Sequence variants of a minibinder against nuclear transport factor 2 family protein

The target was a nuclear transport factor 2 family protein from Alphaproteobacteria.

Target sequence: MSAGEWLKAYAHCYETLTEESLDSVAALLAEDVRFSDPFSDVTGRDQVVAIFRHMYEAMENPAFEILGSAVGEPACYLKWRMTGRVKSAGRREIEIVGVSEVEFDGAGLVTRHIDHWDAASQVFGLFPVLGSLLRWLGRGFAPGK

Starting binder sequence: GKTLKEIVIGADRSILIETVETFDEFVDKIEERRREYNVLDKDMKVEEKDGKTTYTLTLWIEN

Predicted structure:
Amino acid sequence: MSAGEWLKAYAHCYETLTEESLDSVAALLAEDVRFSDPFSDVTGRDQVVAIFRHMYEAMENPAFEILGSAVGEPACYLKWRMTGRVKSAGRREIEIVGVSEVEFDGAGLVTRHIDHWDAASQVFGLFPVLGSLLRWLGRGFAPGK
Amino acid sequence: GKTLKEIVIGADRSILIETVETFDEFVDKIEERRREYNVLDKDMKVEEKDGKTTYTLTLWIEN
């Protein structure tokens, strides 16, 4: 299969993601996958699954929509929109638009996944106090940029 | 869409900052700059304002 076909499968996995389907995400990841977003930088398949599980703990009805995709070298790209209701912010609806960089190994497993989205412009205004934001992230502090 | 380009030239490396308004332009710029320069580091920013998405690419490139 080509990188385009791998990317399409990964995108479909995101669009159909449920709390019950997290093993399907894990099956697409290399054992030593590196995952990062504005607040996280982890290594390992289990660590990435834990990030998705936290999403379901922190949000009601989280869902992804893939808005675009592109194949590049060494990375492929997905543009997405994520929606849901944030429990620590009174079930307030959130909408985040971002871009993922995704790298595959020769077997089609994801080895690197980097989410780019701007928290200051898209989410910080939803949290009336810093503590609510930190609970949403599952952390005792907000990382810098 | 609009395009903004800024360059800050240092002794051993430079910073190139580009802002574009479409996903296709954003990917094209990333891929073009990787072919054009030895990219030492990068940052990407995806902002939403008034239903409009803008993408800012910041590259640290080797002189």
């Amino acid at each position: 299969m080509s990188a385009g076909e791998w990317l399409k499968a990964y995108a479909h996995c995101y669009e159909t993601l449920t709390e019950e389907s997290l093993d399907s995400v894990a099956a697409l990841l290399a054992e030593d996958v590196r995952f990062s977003d504005p607040f996280s930088d982890v290594t390992g398949r289990d660590q990435v699954v834990a990030i998705f599980r936290h999403m379901y703990e922190a949000m009601e009805n989280p869902a992804f929509e893939i808005l675009g995709s592109a194949v590049g070298e060494p990375a492929c790209y997905l543009k997405w929109r994520m929606t849901g209701r944030v429990k620590s912010a009174g079930r307030r609806e959130i909408e985040i638009v971002g871009v993922s960089e995704v790298e595959f190994d020769g077997a089609g497993l994801v080895t690197r996944h980097i989410d780019h989205w701007d928290a200051a412009s898209q989410v910080f205004g939803l949290f009336p106090v810093l503590g609510s934001l930190l609970r949403w992230l599952g952390r005792g502090f907000a990382p810098g940029k | 869409g609009k395009t903004l380009k800024e360059i800050v030239i240092g002794a051993d490396r430079s910073i190139l900052i580009e802002t574009v308004e479409t996903f296709d332009e954003f990917v094209d710029k990333i891929e073009e700059r990787r072919r054009e320069y030895n990219v030492l580091d990068k940052d990407m920013k995806v902002e939403e304002k008034d239903g409009k998405t803008t993408y800012t690419l910041t590259l640290w490139i080797e002189n």

Every structure and binding outcome described here was computed rather than measured.

1. Changing the binder's glutamate 31 to tyrosine and valine 46 to leucine gave a variant predicted to bind better. In the first helix, Glu31 had hydrogen-bonded to the target's Tyr77 and Glu73 backbone. Tyr31 still packed against Gly72 and Tyr77, reached Val71, and bonded to the backbone of Gly72 and Ala75, suggesting that a ring with a polar tip suited this loop. In the third strand, Leu46 stayed against the target's Gly98, Val99 and His116 but lost valine's Val97 contact and backbone bonds to Asp118 and Gln122. The binder's Glu48 gained backbone bonds to Asp118 and Ser121. Both edits were carried forward.

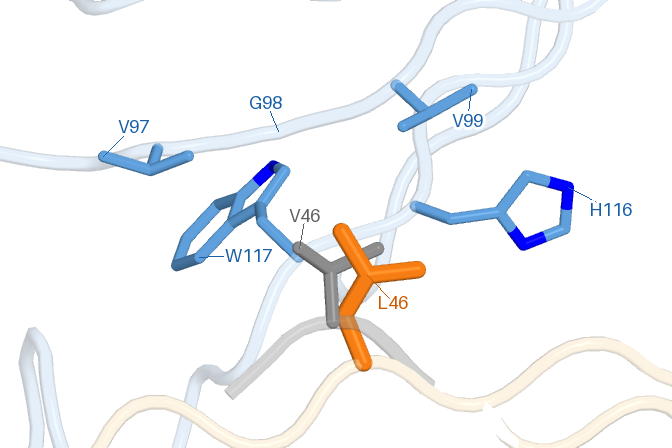
Valine 46 to leucine beside target Val97, Gly98, Val99, His116 and Trp117, with the old side chain gray, the new one orange and target residues blue. These views use one predicted model apiece and draw its polar contacts as dashes; only those that persist from model to model count as bonds in the text.

2. With valine 27 to alanine and glutamate 48 to phenylalanine, the variant ranked higher. Val27 had rested on the target's Ala70 and Tyr77; alanine only grazed Ala70, while the binder's Phe23 and Phe26 picked up those contacts. Phe48 preserved the backbone bonds and Gln122 contact and also covered Val97. Replacing an acid near the target's Asp118 with a nonpolar ring may have helped, although the edits were not separated. This became the best design so far.

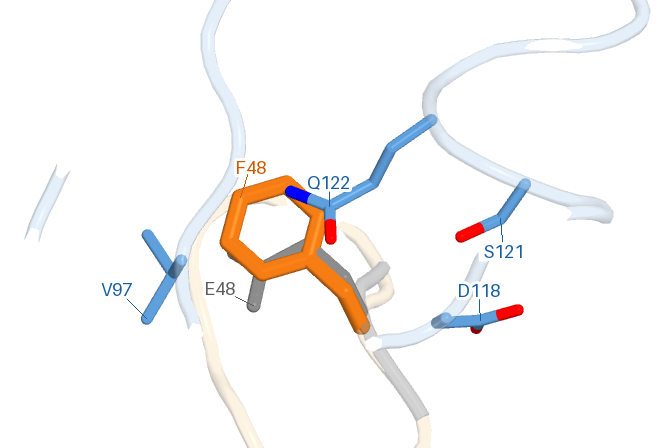
Glutamate 48 to phenylalanine, with target Val97, Asp118, Ser121 and Gln122.

3. Reverting tyrosine 31 to glutamate and phenylalanine 48 to glutamate produced a variant that ranked far lower. Glu31 merely brushed the target's Val71, losing tyrosine's hydrogen bonds, and Glu48 lost Val97 and the bond to Ser121. Both acids lay near acidic target residues, Glu73 and Asp118, so repulsion may have compounded the loss of packing.

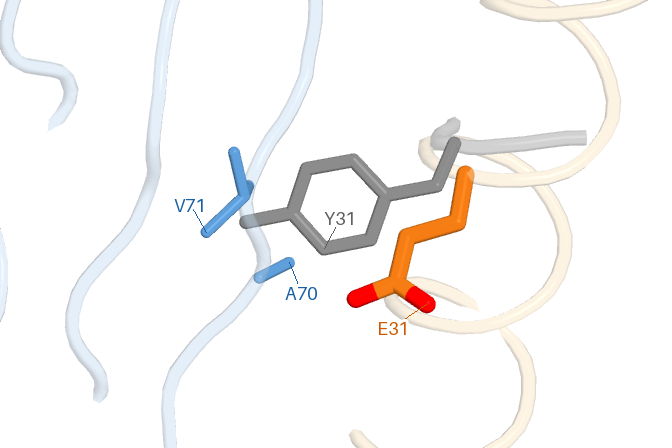
Tyrosine 31 to glutamate near target Ala70 and Val71, with the old binder superimposed on the new pose.

4. The variant carrying phenylalanine 26 to tryptophan and leucine 46 to glutamate was predicted to bind much worse. It could not be placed reliably on the target, so its contacts were unknown. Glutamate plausibly brought a poorly solvated charge to where Leu46 had met the target's Gly98, Val99, His116 and Trp117, and tryptophan may have been too bulky for Phe26's place against Tyr77.

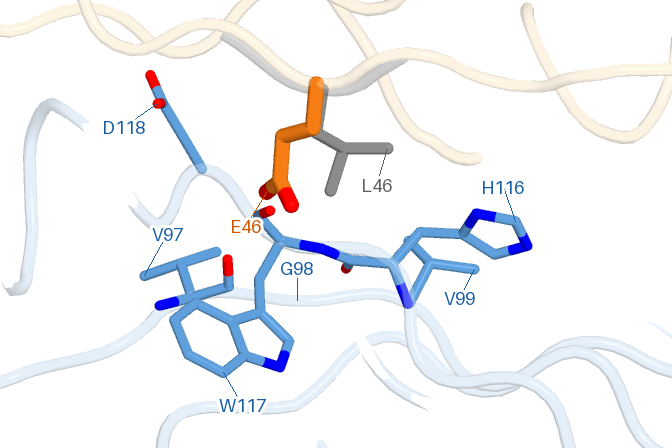
Leucine 46 to glutamate beside target Val97 to Val99 and His116 to Asp118, with the variant overlaid on the earlier design's pose.

5. Tyrosine 31 to valine, paired with threonine 53 to methionine, ranked far below the best design so far. Valine, short and without a hydroxyl, scarcely reached the target's Gly72. In the fourth strand, Met53 packed on the target's Val97, which threonine had only grazed, but this apparently could not offset the losses, including the binder's Leu46 contact with Trp117 and Tyr55 contact with Val99.

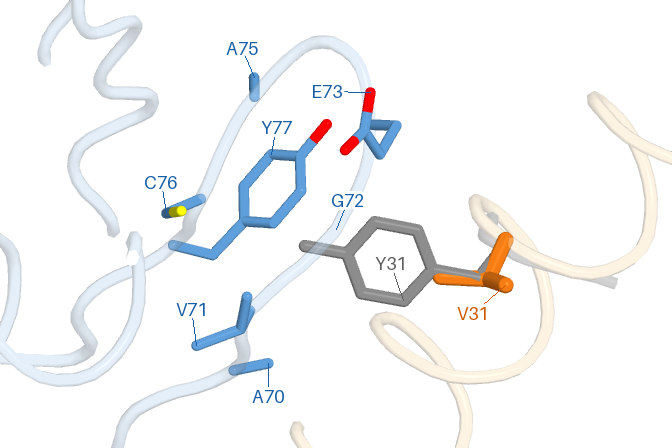
Tyrosine 31 to valine, with target Ala70 to Glu73 and Ala75 to Tyr77.

6. When phenylalanine 26 to tryptophan was combined with phenylalanine 48 to tryptophan, the variant was predicted to bind far worse. No dependable complex emerged. The phenylalanines had lain against the target's Tyr77 and against Val97 and Gln122, respectively, and either larger ring might have crowded its site. Trp26 was shared with variant 4, making it a suspect without isolating it.

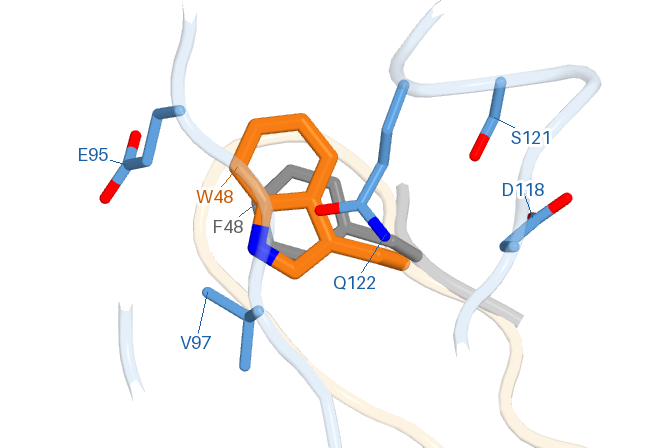
Phenylalanine 48 to tryptophan, with target Glu95, Val97, Asp118, Ser121 and Gln122.

7. Editing lysine 42 to methionine and tyrosine 55 to asparagine ranked the design much lower. Its position on the target was uncertain. Neutral methionine could not replace the third-strand salt bridge from Lys42 to the target's Glu101, and small, polar asparagine was probably a poor substitute for the ring that had covered Val99.

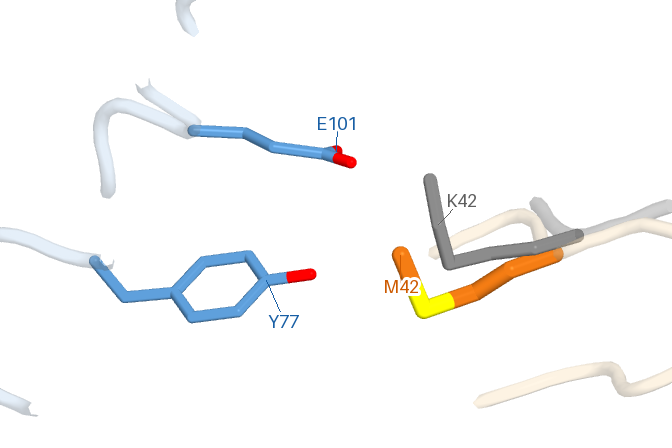
Lysine 42 to methionine near target Tyr77 and Glu101, with the variant overlaid on the earlier design's pose.

8. Alanine 27 to isoleucine with leucine 46 to methionine was predicted to bind much worse. Ile27 packed against the target's Ala70 and Tyr77, and Met46 exchanged Trp117 for Val97. Meanwhile, the binder's Phe23 lost Ala70 and Leu78, and Tyr55 lost Val99. The added bulk may have displaced useful neighbours, although these contacts did not clearly explain so large a decline.

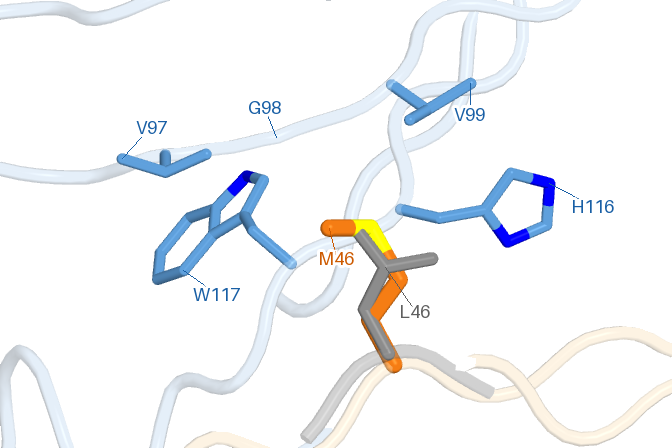
Leucine 46 to methionine, with target Val97, Gly98, Val99, His116 and Trp117.

9. A variant with tyrosine 31 to leucine and lysine 42 to alanine also ranked far lower. It had no trustworthy pose. Leucine lacked the hydroxyl for bonding to the target's Gly72 and Ala75 backbone, and alanine could not pair with Glu101, so two polar anchors were presumably removed together.

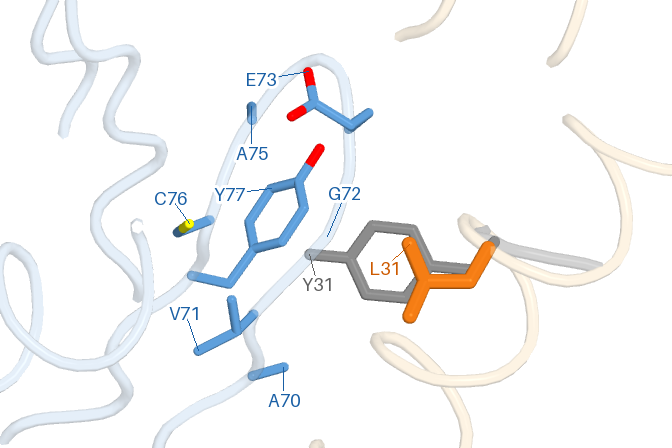
Tyrosine 31 to leucine beside target Ala70 to Glu73 and Ala75 to Tyr77, with the variant overlaid on the earlier design's pose.

10. After tyrosine 31 to methionine and phenylalanine 48 to lysine, the design was predicted to bind far worse. The binding arrangement was unresolved. Both edits exchanged a flat ring for a flexible chain, probably sacrificing packing at the target's Gly72 loop and at Val97. Any attraction between Lys48 and the target's Asp118 was apparently insufficient.

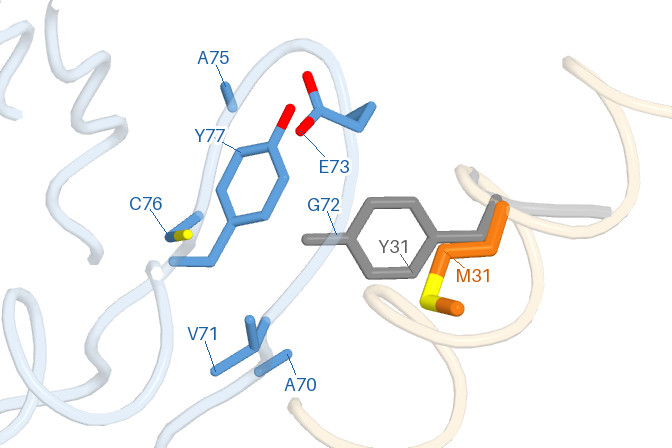
Tyrosine 31 to methionine beside target Ala70 to Glu73 and Ala75 to Tyr77, with the variant overlaid on the earlier design's pose.

11. Tyrosine 31 to glutamate and leucine 46 to valine together ranked much lower. No reliable placement was found, although both residues had been present in the starting binder. The gain in variant 2 may therefore have depended on Tyr31 at the target's Gly72 loop, Leu46 over Gly98 and Val99, or both.

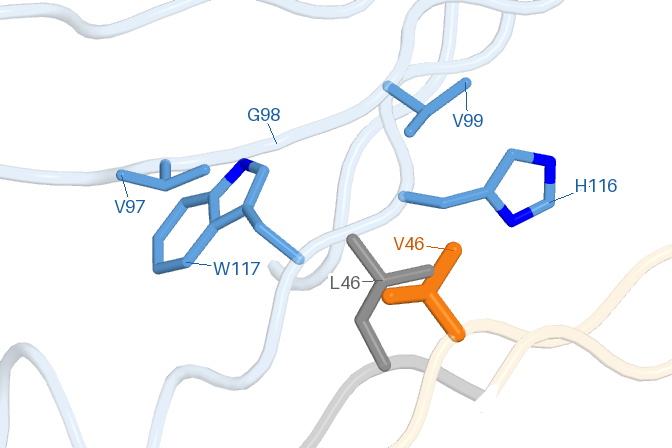
Leucine 46 to valine, with target Val97, Gly98, Val99, His116 and Trp117.

12. The combination of lysine 42 to histidine and leucine 46 to tyrosine was predicted to bind much worse. The model left its docking uncertain. Histidine, shorter and usually neutral, was an unlikely salt-bridge partner for the target's Glu101, and tyrosine may have overfilled leucine's space between Val99 and His116.

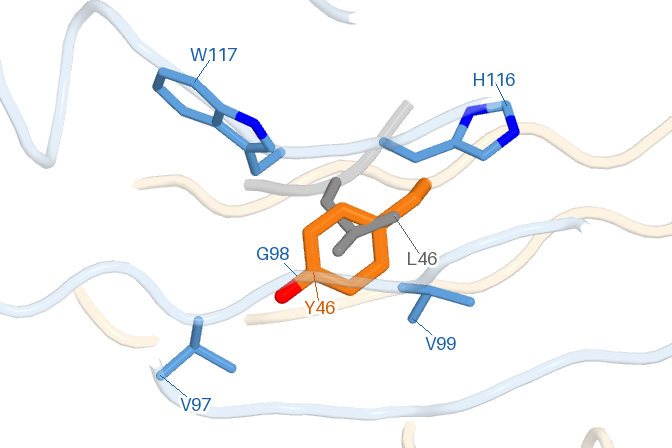
Leucine 46 to tyrosine, with target Val97, Gly98, Val99, His116 and Trp117.

13. With phenylalanine 26 to methionine and lysine 42 to arginine, the variant ranked higher. Met26 packed on the target's Val99 instead of Tyr77, and the binder's Met44 gained a contact with Tyr77. Arg42 maintained the salt bridge to Glu101, despite lying near the target's like-charged Arg112. Methionine's flexibility or arginine's broader charged group could have accounted for the gain. This variant became the best design so far.

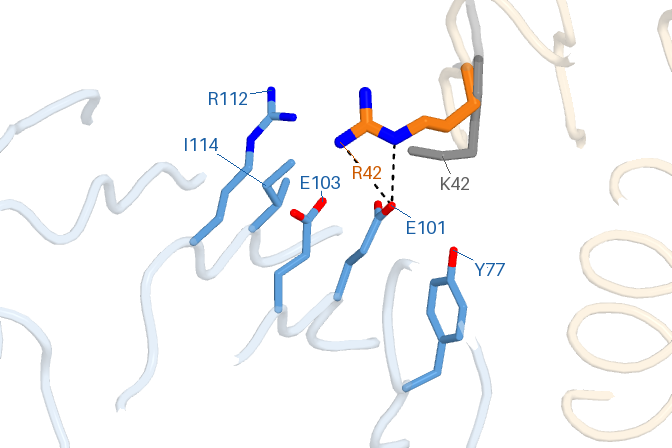
Lysine 42 to arginine, with target Tyr77, Glu101, Glu103, Arg112 and Ile114.

14. Introducing tyrosine 31 to arginine and leucine 46 to proline left the design ranked far lower. No credible complex was obtained. Arginine presumably could not reproduce the ring's fit against the target's Val71, Gly72 and Tyr77. Proline, rigid and lacking an amide hydrogen, may have distorted the binder strand running beside the target's His116 and Trp117.

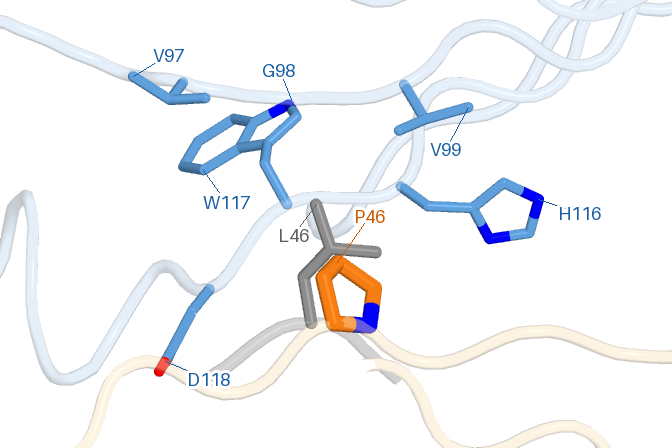
Leucine 46 to proline, with target Val97 to Val99 and His116 to Asp118.

15. Phenylalanine 23 to leucine with arginine 34 to methionine, both in the first helix, was predicted to bind far worse. The pose could not be trusted. Phe23 had spanned the target's Gly68 to Ala70, Tyr77 to Lys79 and Val99, a broad patch that leucine probably could not fill. Arg34 had packed only on Pro74, making position 23 the likelier cause.

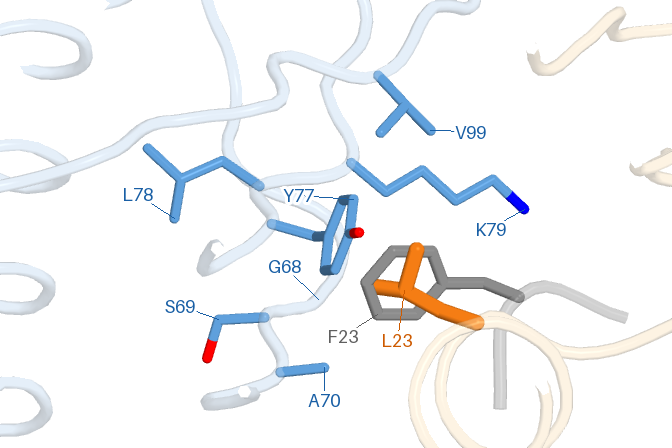
Phenylalanine 23 to leucine, with target Gly68 to Ala70, Tyr77 to Lys79 and Val99.

16. Methionine 26 to phenylalanine and methionine 44 to isoleucine yielded a variant that ranked much lower. Phe26 returned from the target's Val99 to Tyr77. Ile44 retained Tyr77, His116 and the backbone bond to His116, but also lost Val99. The binder's Tyr55 gained a hydrogen bond to Lys79, while Tyr31 lost Val71 and Gly72. Since Phe26 had been tolerated earlier, the shorter, branched isoleucine may have contributed.

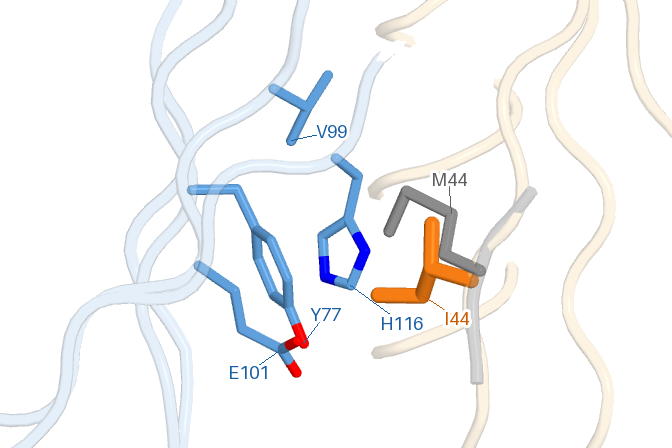
Methionine 44 to isoleucine, with target Tyr77, Val99, Glu101 and His116.

17. The variant bearing phenylalanine 23 to asparagine and arginine 34 to isoleucine was predicted to bind much worse. Its placement was again unreliable. A small amide seemed ill suited to the ring's seat among the target's Ala70, Tyr77 and Val99, consistent with variant 15, though the edit beside Pro74 again prevented a firm attribution.

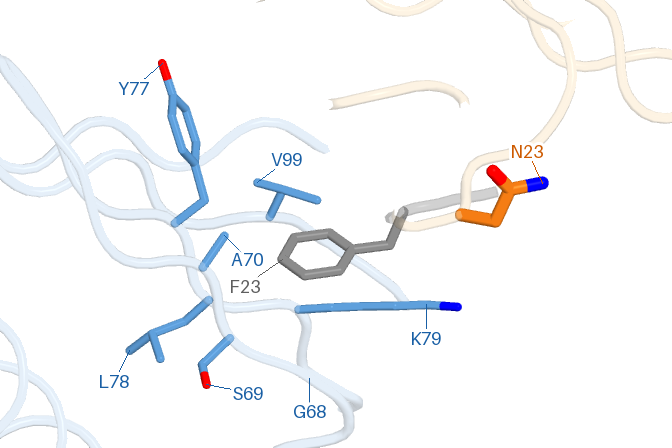
Phenylalanine 23 to asparagine beside target Gly68 to Ala70, Tyr77 to Lys79 and Val99, with the variant overlaid on the earlier design's pose.

18. Changing arginine 34 to serine and aspartate 43 to phenylalanine ranked the variant far lower. Ser34 only skimmed the target's Glu73 and Pro74, and Phe43 made no stable contact where aspartate had grazed His116. The binder's Arg42 reached Pro74, but Met26 lost Val99 and Tyr31 lost Val71 and Gly72. Arg34 may thus have helped seat the helix, mattering more than its modest contact implied.

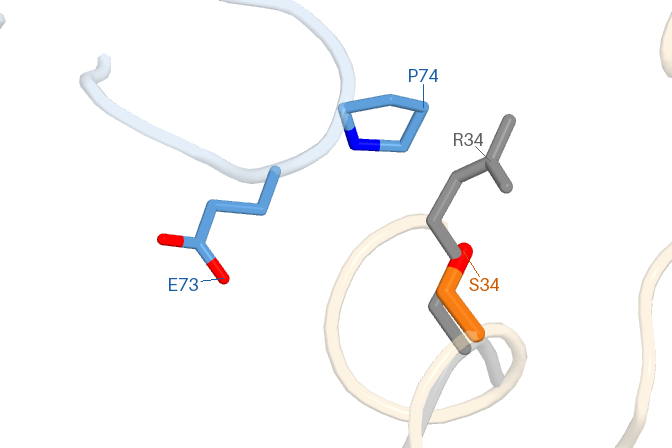
Arginine 34 to serine, with target Glu73 and Pro74.

19. Tyrosine 31 to glutamate and leucine 46 to valine, now alongside Met26 and Arg42, was predicted to bind worse. Glu31 had no lasting target contact, and Val46 kept Val99, His116 and Trp117 but lost Gly98. The binder's Arg34 shifted from Pro74 to Glu73, Arg42 reached Pro74, and Met26 lost Val99. The decline was milder than in variant 11, suggesting that the newer background partly cushioned these edits.

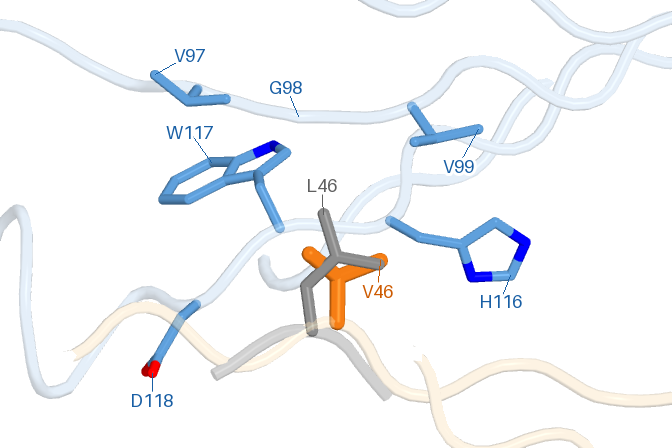
Leucine 46 to valine, with target Val97 to Val99 and His116 to Asp118.

Variant 13 was the best overall. It carried Met26, Ala27, Tyr31, Arg42, Leu46 and Phe48, had a confidently modelled interface, and was predicted to bind far better than the starting design.

Final binder sequence: GKTLKEIVIGADRSILIETVETFDEMADKIYERRREYNVLDRDMKLEFKDGKTTYTLTLWIEN

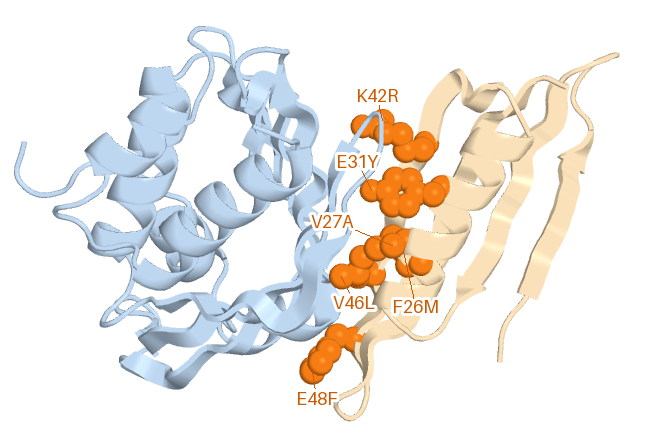
The final complex, with the target pale blue, the binder pale orange and side chains differing from the start as orange spheres.

The predictions favored a binder that covered the target's surface around Tyr77 and Val99 with a helix and an adjacent strand. On the helix, this meant phenylalanine at 23 for the broad patch around Ala70, flexible methionine at 26, a small residue at 27, tyrosine at 31 to pack against and hydrogen-bond to the Gly72 loop, and arginine at 34 beside Pro74. On the strand, it meant a long positive side chain at 42 for Glu101, methionine at 44, leucine at 46 and phenylalanine at 48, with backbone bonds to His116, Asp118 and Ser121. The binder's Ile30 and Tyr55 completed the packing on Tyr77 and Val99.

The predictions disfavored variants that replaced Phe23, Tyr31 or Arg34, removed the charge at 42, put acids at 46 or 48, or added bulk at 26, 27 or 46. Because edits always came in pairs, these preferences remained inferences about individual positions.